# Designing a minibinder against a phage beta-sandwich protein

The target is the LtfC/p132/Gp6 beta-sandwich domain-containing protein from Caudoviricetes.

Target sequence: MAINLGKARRARIGVMVLSDEDDWTLQLYPEDGSKWPVGTTAWCRWYDSLGGVIQSLDAIYSADYLTFTMQSDGTPKPADIPDGSAFKIRVSMPGSPTTESTVWRGDVEKE

Starting binder: SIDEIIALQLPSGKKKRSPRMVAFLFVSKKTGREIIRERRIDAKGLTPEELLAKARAIAKEVRAEDD

The predicted pose of the binder on its target:
């Protein structure tokens, strides 16, 4: 079995672009247009190089999308997130038991 | 169950920014692998609905490339 360079690329860390002067809004959509079940939660955490949590942000639920917002003058704000910070976005969907998934992860690039 | 998710960054009102779109395949039950793909979408002049429609079209293309 050959090691697939495409597999390495598919496991590649993503890039979140932030700017200290701008608000940041990210929305999570089901690709097929289905609705998020009531009770779905999501969060974004940012980490320093030692794995410590720098900031955490909860999404606001709606059936059509989950929304993360950082206002440029808010708490947390893009200025609180250093260039090169790691991030991870996770979703928890209701059930017995609940289902949790990492939906996006990578590093922050500051403009 | 929702298996495929688009993360779509919306443009700010202060600057014209291209959002980064990521088509996610979180842990596939077939393969057990987490799959993350990204594409850049130029958001200039687009409504959020238009951005989402483009993101969905791109997500389908990205999935077809990965099988």
């Amino acid at each position: 079995m050959a090691i697939n360079l495409g597999k390495a690329r598919r496991a590649r860390i993503g890039v979140m672009v932030l700017s200290d002067e701008d608000d940041w809004t990210l929305q999570l959509y089901p690709e097929d247009g289905s609705k998020w079940p009531v009770g779905t939660t999501a969060w974004c955490r940012w980490y320093d190089s030692l794995g410590g949590v720098i900031q955490s942000l909860d999404a606001i639920y709606s059936a059509d999308y989950l929304t993360f917002t950082m206002q440029s003058d808010g708490t947390p704000k893009p200025a609180d997130i250093p260039d090169g910070s790691a991030f991870k976005i996770r979703v928890s969907m209701p059930g017995s038991p609940t289902t949790e998934s990492t939906v996006w992860r990578g590093d922050v690039e500051k403009e | 169950s929702i298996d495929e998710i688009i993360a779509l960054q919306l443009p700010s009102g202060k600057k014209k920014r291209s959002p980064r779109m990521v088509a996610f395949l979180f842990v596939s039950k077939k393969t057990g692998r987490e799959i993350i793909r990204e594409r850049r979408i130029d958001a200039k002049g687009l409504t959020p609905e238009e951005l989402l429609a483009k993101a969905r079209a791109i997500a389908k293309e990205v999935r077809a490339e990965d099988d």

Structures and binding changes alike come from a prediction model's assessment of each variant, not from measurement.

## The binder's helix and strands

What follows from Leu52→Met and Lys60→Val in the binder's helix, where Leu52 rests against target Tyr29 and Lys60 grazes target Glu31?

Predicted binding is weaker, so the starting binder remains the reference, the best design so far. Met52 still meets target Tyr29, while Val60 has no lasting target contact. Either substitution could be responsible.

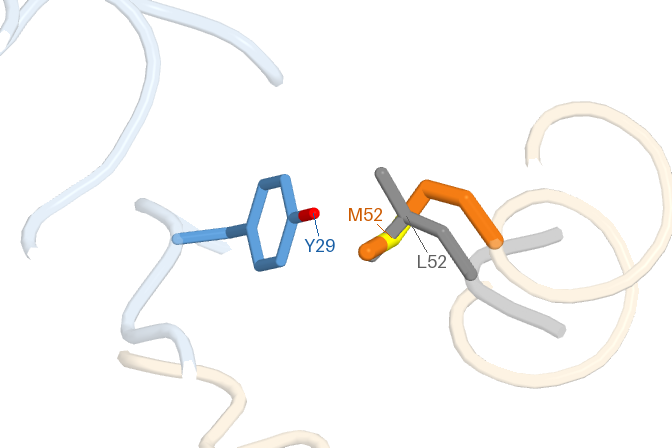
Leu52→Met beside target Tyr29, with the old side chain gray, the new one orange and the target blue. These views use one predicted model apiece and draw its polar contacts as dashes; the text counts only contacts that most of the models share.

Gln9, in the binder's first strand, lies against target Trp24. How does Gln9→Asn fare?

It is expected to reduce affinity greatly. The pose shifts, and Asn9 hydrogen-bonds to the backbone of target Thr25 instead of touching Trp24. Binder Ala7 leaves target Leu26, while binder Ile5 meets target Leu28. Asparagine, one methylene shorter, probably lacks the reach to preserve the original arrangement.

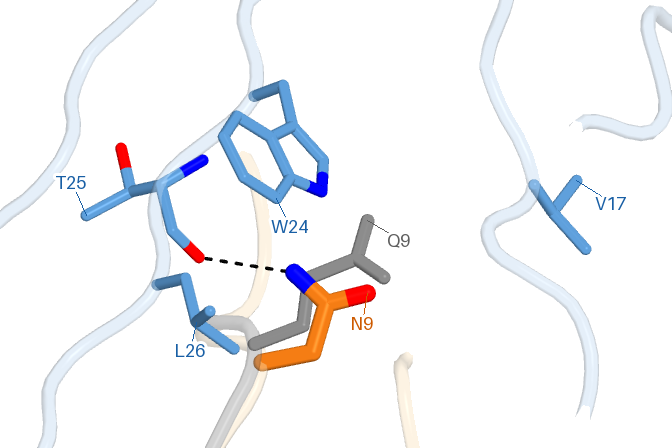
Gln9→Asn with target Trp24, Thr25 and Leu26.

In the binder's third strand, Glu38 touches target Gly14 and hydrogen-bonds to target Trp104 and the Val15 backbone. What does Glu38→Ser do?

The step is predicted to be neutral and is not kept. Ser38 bonds to target Trp104 and the Ile13 backbone, which may compensate for the lost contacts.

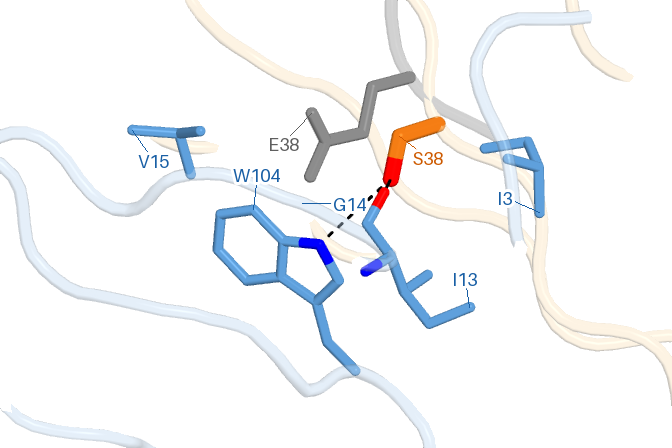
Glu38→Ser with target Ile13, Gly14, Val15 and Trp104.

Binder Glu4, in the first strand, pairs backbone to backbone with target Glu31 and presses against it, bringing two negative charges together. What comes of Glu4→Phe?

It is expected to enhance affinity, and this design becomes the reference. Phe4 retains both the backbone bond and the packing against target Glu31, so relief of charge repulsion is the likely reason.

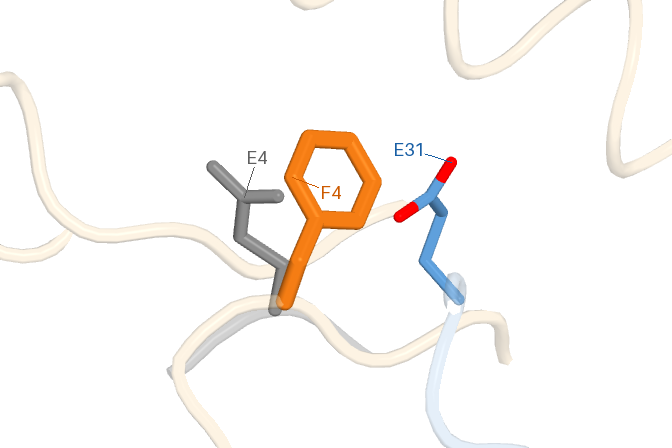
Glu4→Phe beside target Glu31.

## The loop after the first strand and its surroundings

The binder's loop residue Leu10 shares a backbone hydrogen bond with target Thr25 and touches both Thr25 and Gln27; its helix residue Ala59 skims target Glu31. How do Leu10→Tyr and Ala59→Ser fare together?

The pair is predicted to bind worse. Tyr10 adds a hydrogen bond to target Gln27, and Ser59 adds one to target Glu31, but binder Gln9 trades its packing on target Trp24 for a hydrogen bond. The new polar contacts may not repay the cost of shedding water.

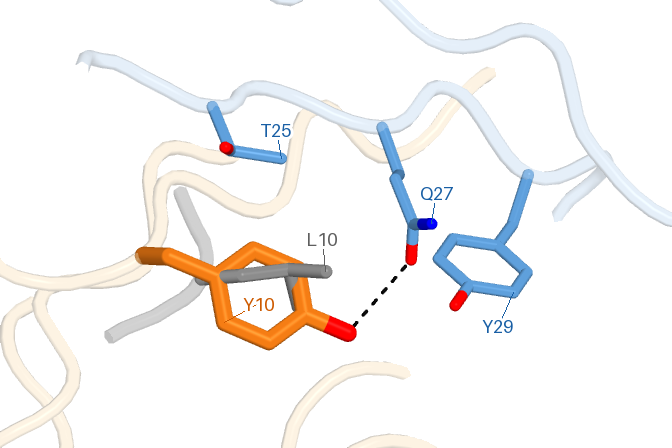
Leu10→Tyr with target Thr25, Gln27 and Tyr29.

What about Ser12→Met with Ala59→Lys, when binder Ser12 hydrogen-bonds from the loop to the backbone of target Asp23 and Ala59 hardly reaches target Glu31?

This step is expected to hurt badly. Met12 touches target Asp23 without the hydrogen bond, Lys59 only brushes target Glu31 and Asp32, and binder Arg56 loses its bonds to the target backbone. The loop may need a small residue, though the two effects cannot be separated.

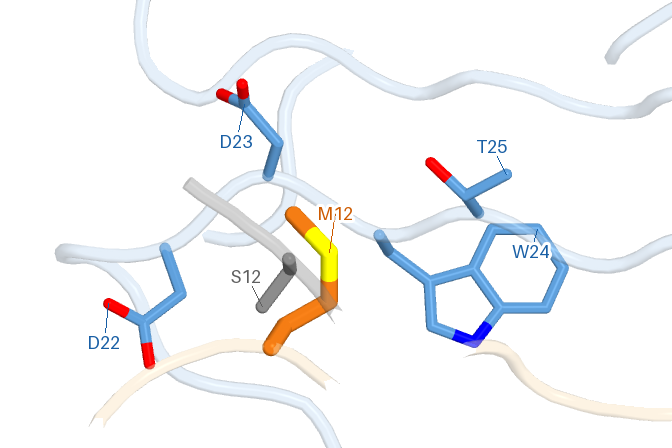
Ser12→Met with target Asp22, Asp23, Trp24 and Thr25.

## The second and third strands

Leu25, in the binder's second strand, sits against target Val103, while Arg33, in the third, has no persistent target contact. What is the effect of Leu25→Tyr with Arg33→Lys?

Predicted binding is stronger, and both substitutions enter the reference. Tyr25 lies across target Ser101, Thr102 and Val103 and hydrogen-bonds to Ser101; Lys33 remains unengaged. The broader ring is a plausible explanation, but neither substitution is tested alone.

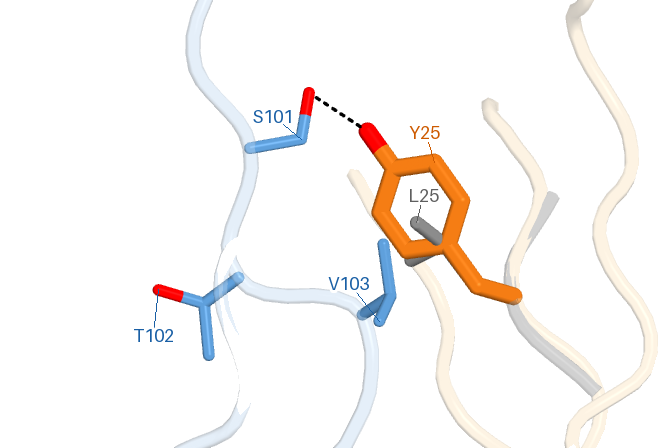
Leu25→Tyr with target Ser101, Thr102 and Val103.

How does the binder respond to Ile36→Pro in its third strand, where isoleucine nestles against target Val103 and Trp104?

The substitution is predicted to be strongly deleterious. Pro36 touches target Ile13 instead, and binder Tyr25 loses its hold on target Ser101. Lost hydrophobic contact probably matters, and proline, lacking a backbone NH, may also disturb the sheet.

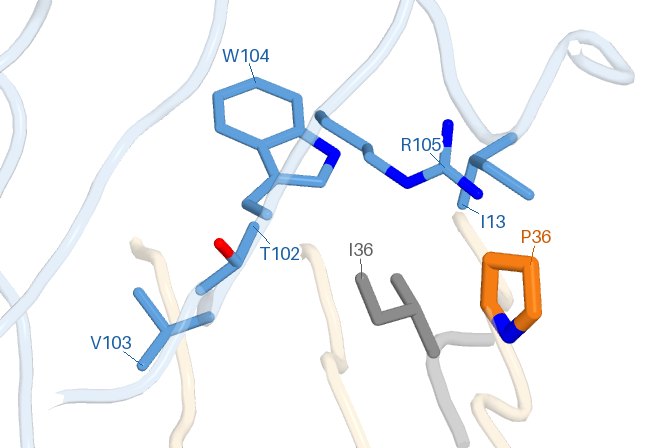
Ile36→Pro with target Ile13, Val103 and Trp104.

## The binder's loops

Binder Lys14 makes only glancing contact with target Asp22. Does Lys14→Arg change anything?

Predicted binding is about the same, and the reference stands. Arg14 forms a salt bridge with target Glu21, while binder Arg17 loses one with target Asp22, so the changes may cancel.

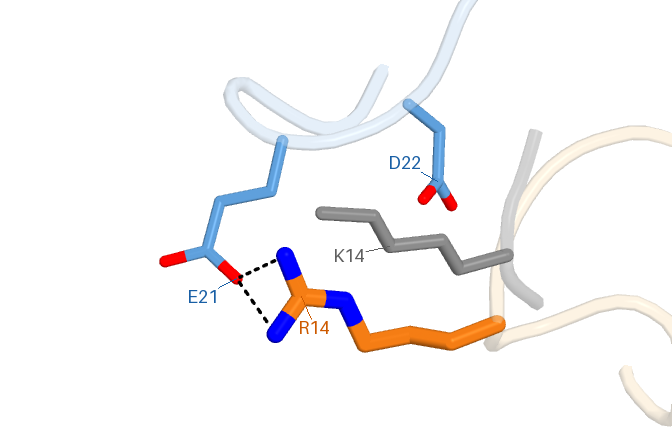
Lys14→Arg with target Glu21 and Asp22.

Binder Arg17 forms salt bridges with target Asp22 and Glu111. What happens with Arg17→Leu?

This is predicted to be neutral and is not carried forward. Leu17 makes no stable target contact, suggesting that the bridges add little, as is common for ion pairs exposed to water.

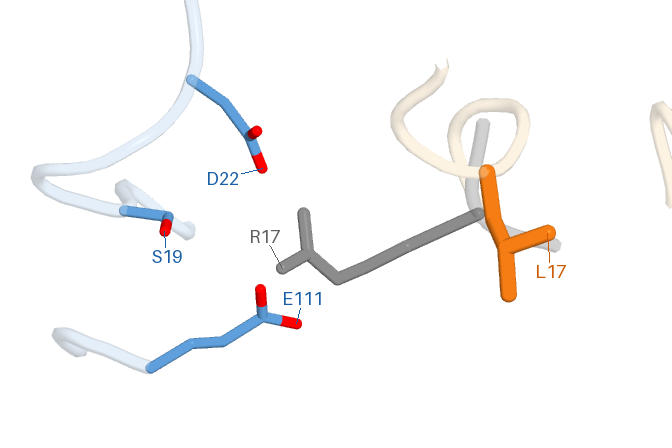
Arg17→Leu with target Ser19, Asp22 and Glu111.

In the current reference, binder Ser12 only skims target Asp23. How does Ser12→Lys turn out?

The variant is predicted to bind far worse. It cannot be placed on the target with confidence, so no new contacts explain the result. Together with the methionine variant, it suggests that long side chains fit poorly here.

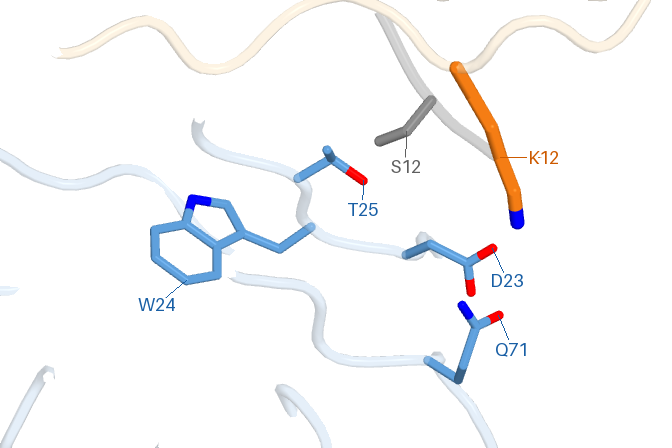
Ser12→Lys, laid onto the earlier design's pose, with target Asp23, Trp24, Thr25 and Gln71.

Near the binder's N-terminus, Ile2 contacts target Pro30, Trp36 and Met93. What does Ile2→Thr bring?

Little change in affinity is expected, and isoleucine stays. Thr2 reaches the same target residues, perhaps because it shares isoleucine's beta-branched shape.

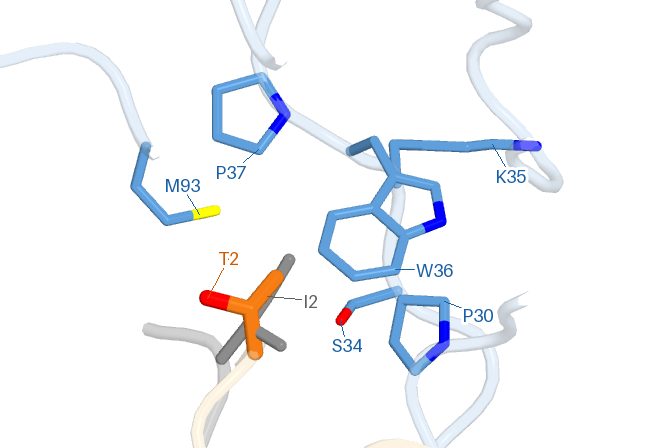
Ile2→Thr with target Pro30, Trp36 and Met93.

## Across the sheet and helix

The binder's first-strand Leu8 pairs with the backbone of target Gln27 and leans on Tyr29; its second-strand Ala23 meets target Trp104. What results from Leu8→Ile with Ala23→Met?

The pair is expected to reduce affinity. Both positions keep their partners, so their contacts offer no clear explanation. Altered branching or extra bulk might impair the fit.

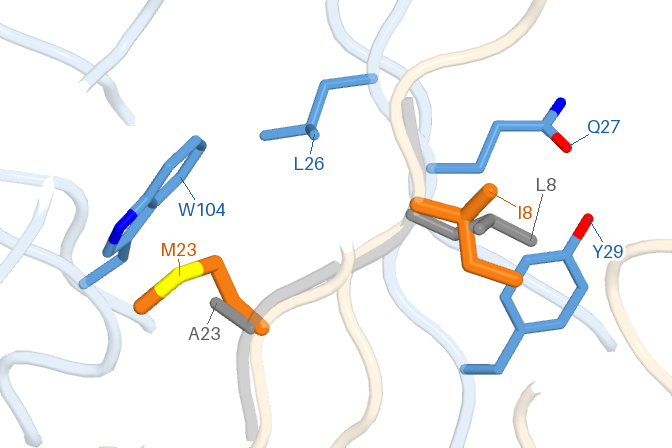
Leu8→Ile and Ala23→Met with target Leu26, Gln27, Tyr29 and Trp104.

Binder Glu38 now rests against target Gly14 and Trp104, still hydrogen-bonding to Trp104 and the Val15 backbone. How does Glu38→Thr compare?

Predicted binding is essentially unchanged, and the reference keeps glutamate. Thr38 scarcely reaches target Trp104, so the glutamate's hydrogen bonds appear dispensable, consistent with the neutral serine variant.

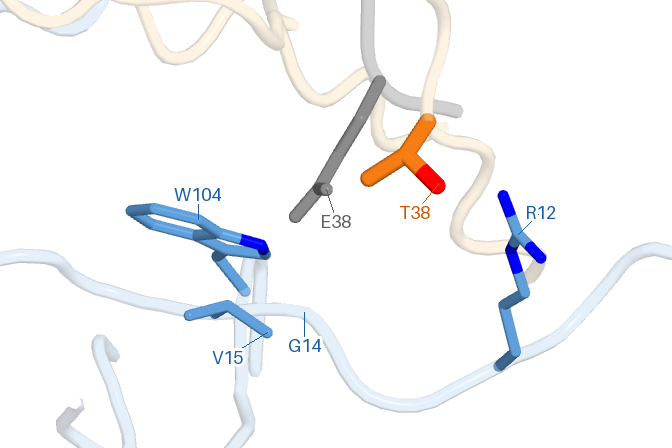
Glu38→Thr with target Gly14, Val15 and Trp104.

In the binder's first strand, Ile6 makes a backbone hydrogen bond with target Tyr29 and lies against target Glu31. What is the outcome of Ile6→Ala?

Predicted binding is much weaker, and no reliable pose emerges from which to read contacts. Isoleucine favors strands and offers more packing surface than alanine, so it may hold this segment in position for pairing.

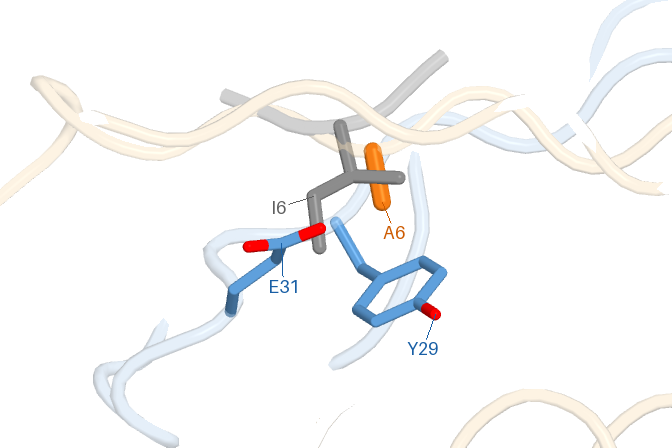
Ile6→Ala with target Tyr29 and Glu31.

Lys60, on the binder's helix, sits just within reach of target Glu31. Where does Lys60→Glu lead?

It is expected to reduce affinity sharply. Glu60 still only grazes target Glu31, but the pose shifts and binder Gln9 loses its packing against target Trp24. Replacing a positive charge with a negative one near Glu31 probably introduces repulsion, which needs no close contact.

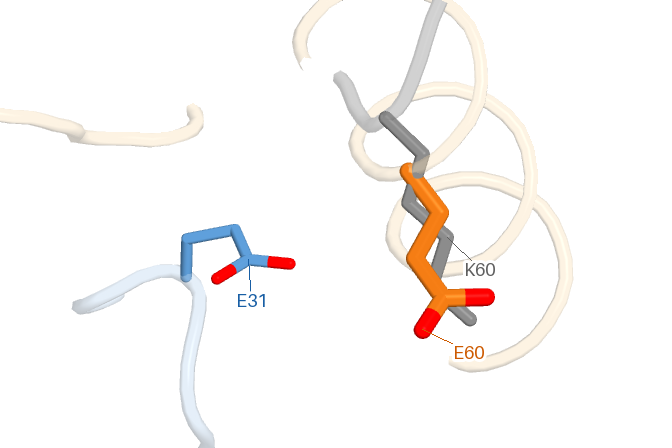
Lys60→Glu near target Glu31.

Binder Leu10 holds target Thr25 by a backbone bond and touches Thr25 and Gln27, while binder Arg63 forms a salt bridge from the helix to target Glu31. What of Leu10→Phe with Arg63→Ser?

The step is predicted to be highly deleterious. Phe10 keeps the backbone bond and the contact with target Gln27 but stops packing against Thr25, and Ser63 disengages. A poorly fitting ring, the lost positive charge or both could account for it.

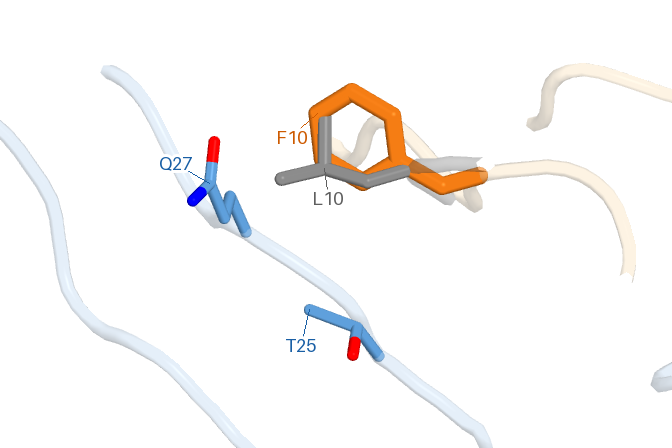
Leu10→Phe with target Thr25 and Gln27.

Met21, in the binder's second strand, lightly brushes target Val15 and Trp104. How does Met21→Pro fare?

It is expected to help, and it joins the reference. Pro21 settles against target Val17 and Trp104, and binder Arg20 gains contact with target Val17 and a salt bridge to Glu111, although binder Arg63 loses its bridge. Proline may fix the start of this strand in a suitable shape.

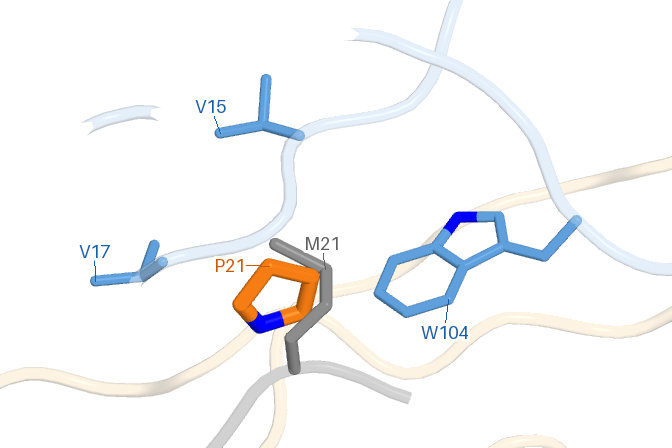
Met21→Pro with target Val15, Val17 and Trp104.

Binder Tyr25 hydrogen-bonds to target Ser101 and covers Ser101 and Val103. What does Tyr25→His do?

It is predicted to be neutral, so tyrosine remains. His25 touches only target Val103, suggesting that a ring at this spot suffices without the bond to Ser101.

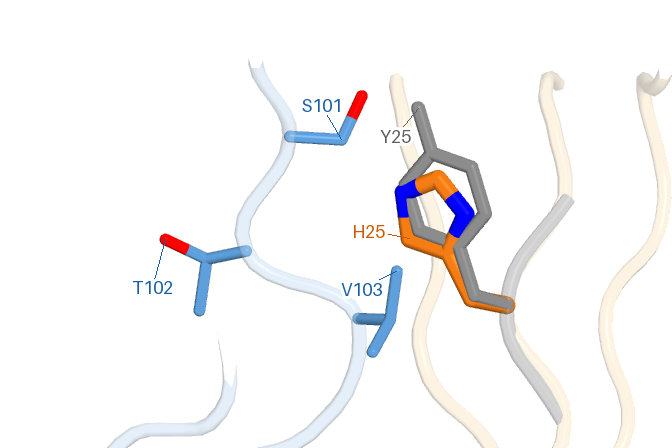
Tyr25→His with target Ser101, Thr102 and Val103.

## The whole interface

The best design carries Glu4→Phe, Met21→Pro, Leu25→Tyr and Arg33→Lys. It is predicted to bind far better than the starting binder, with a confidently modelled interface.

Final binder: SIDFIIALQLPSGKKKRSPRPVAFYFVSKKTGKEIIRERRIDAKGLTPEELLAKARAIAKEVRAEDD

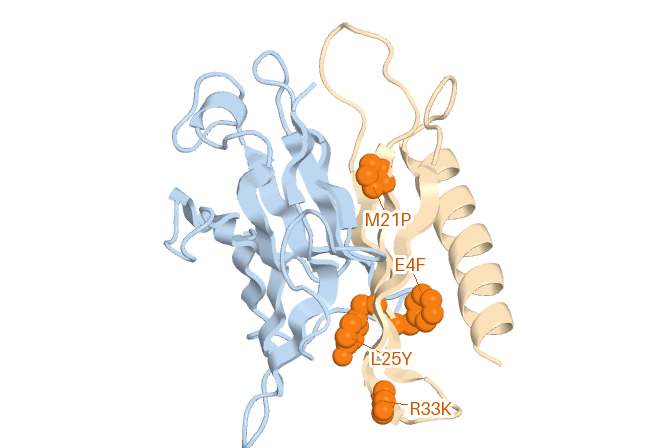
The final complex, with the target pale blue, the binder pale orange and the side chains that differ from the start as orange spheres.

The predictions favor a binder whose positions 4, 6, 8 and 10 pair with the backbone of target Glu31, Tyr29, Gln27 and Thr25. Along this edge they prefer a substantial, strand-forming Ile6, a Gln9 long enough to lie against target Trp24, and a small Ser12. Leucine is the safer choice at 8 and 10, although the alternatives appear only in paired substitutions. Near target Glu31, they favor an uncharged Phe4 and a positive Lys60, and disfavor glutamate at either position.

Against the target's hydrophobic Val17, Val103 and Trp104, the predictions favor binder Pro21, Ile36 and probably a ring at 25. Proline suits position 21 but should be avoided at 36. Binder positions 2, 14, 17 and 38 tolerate the substitutions tried, so predicted binding seems to depend less on extra polar contacts than on preserving strand pairing, fitting the hydrophobic patch and keeping negative charge away from target Glu31.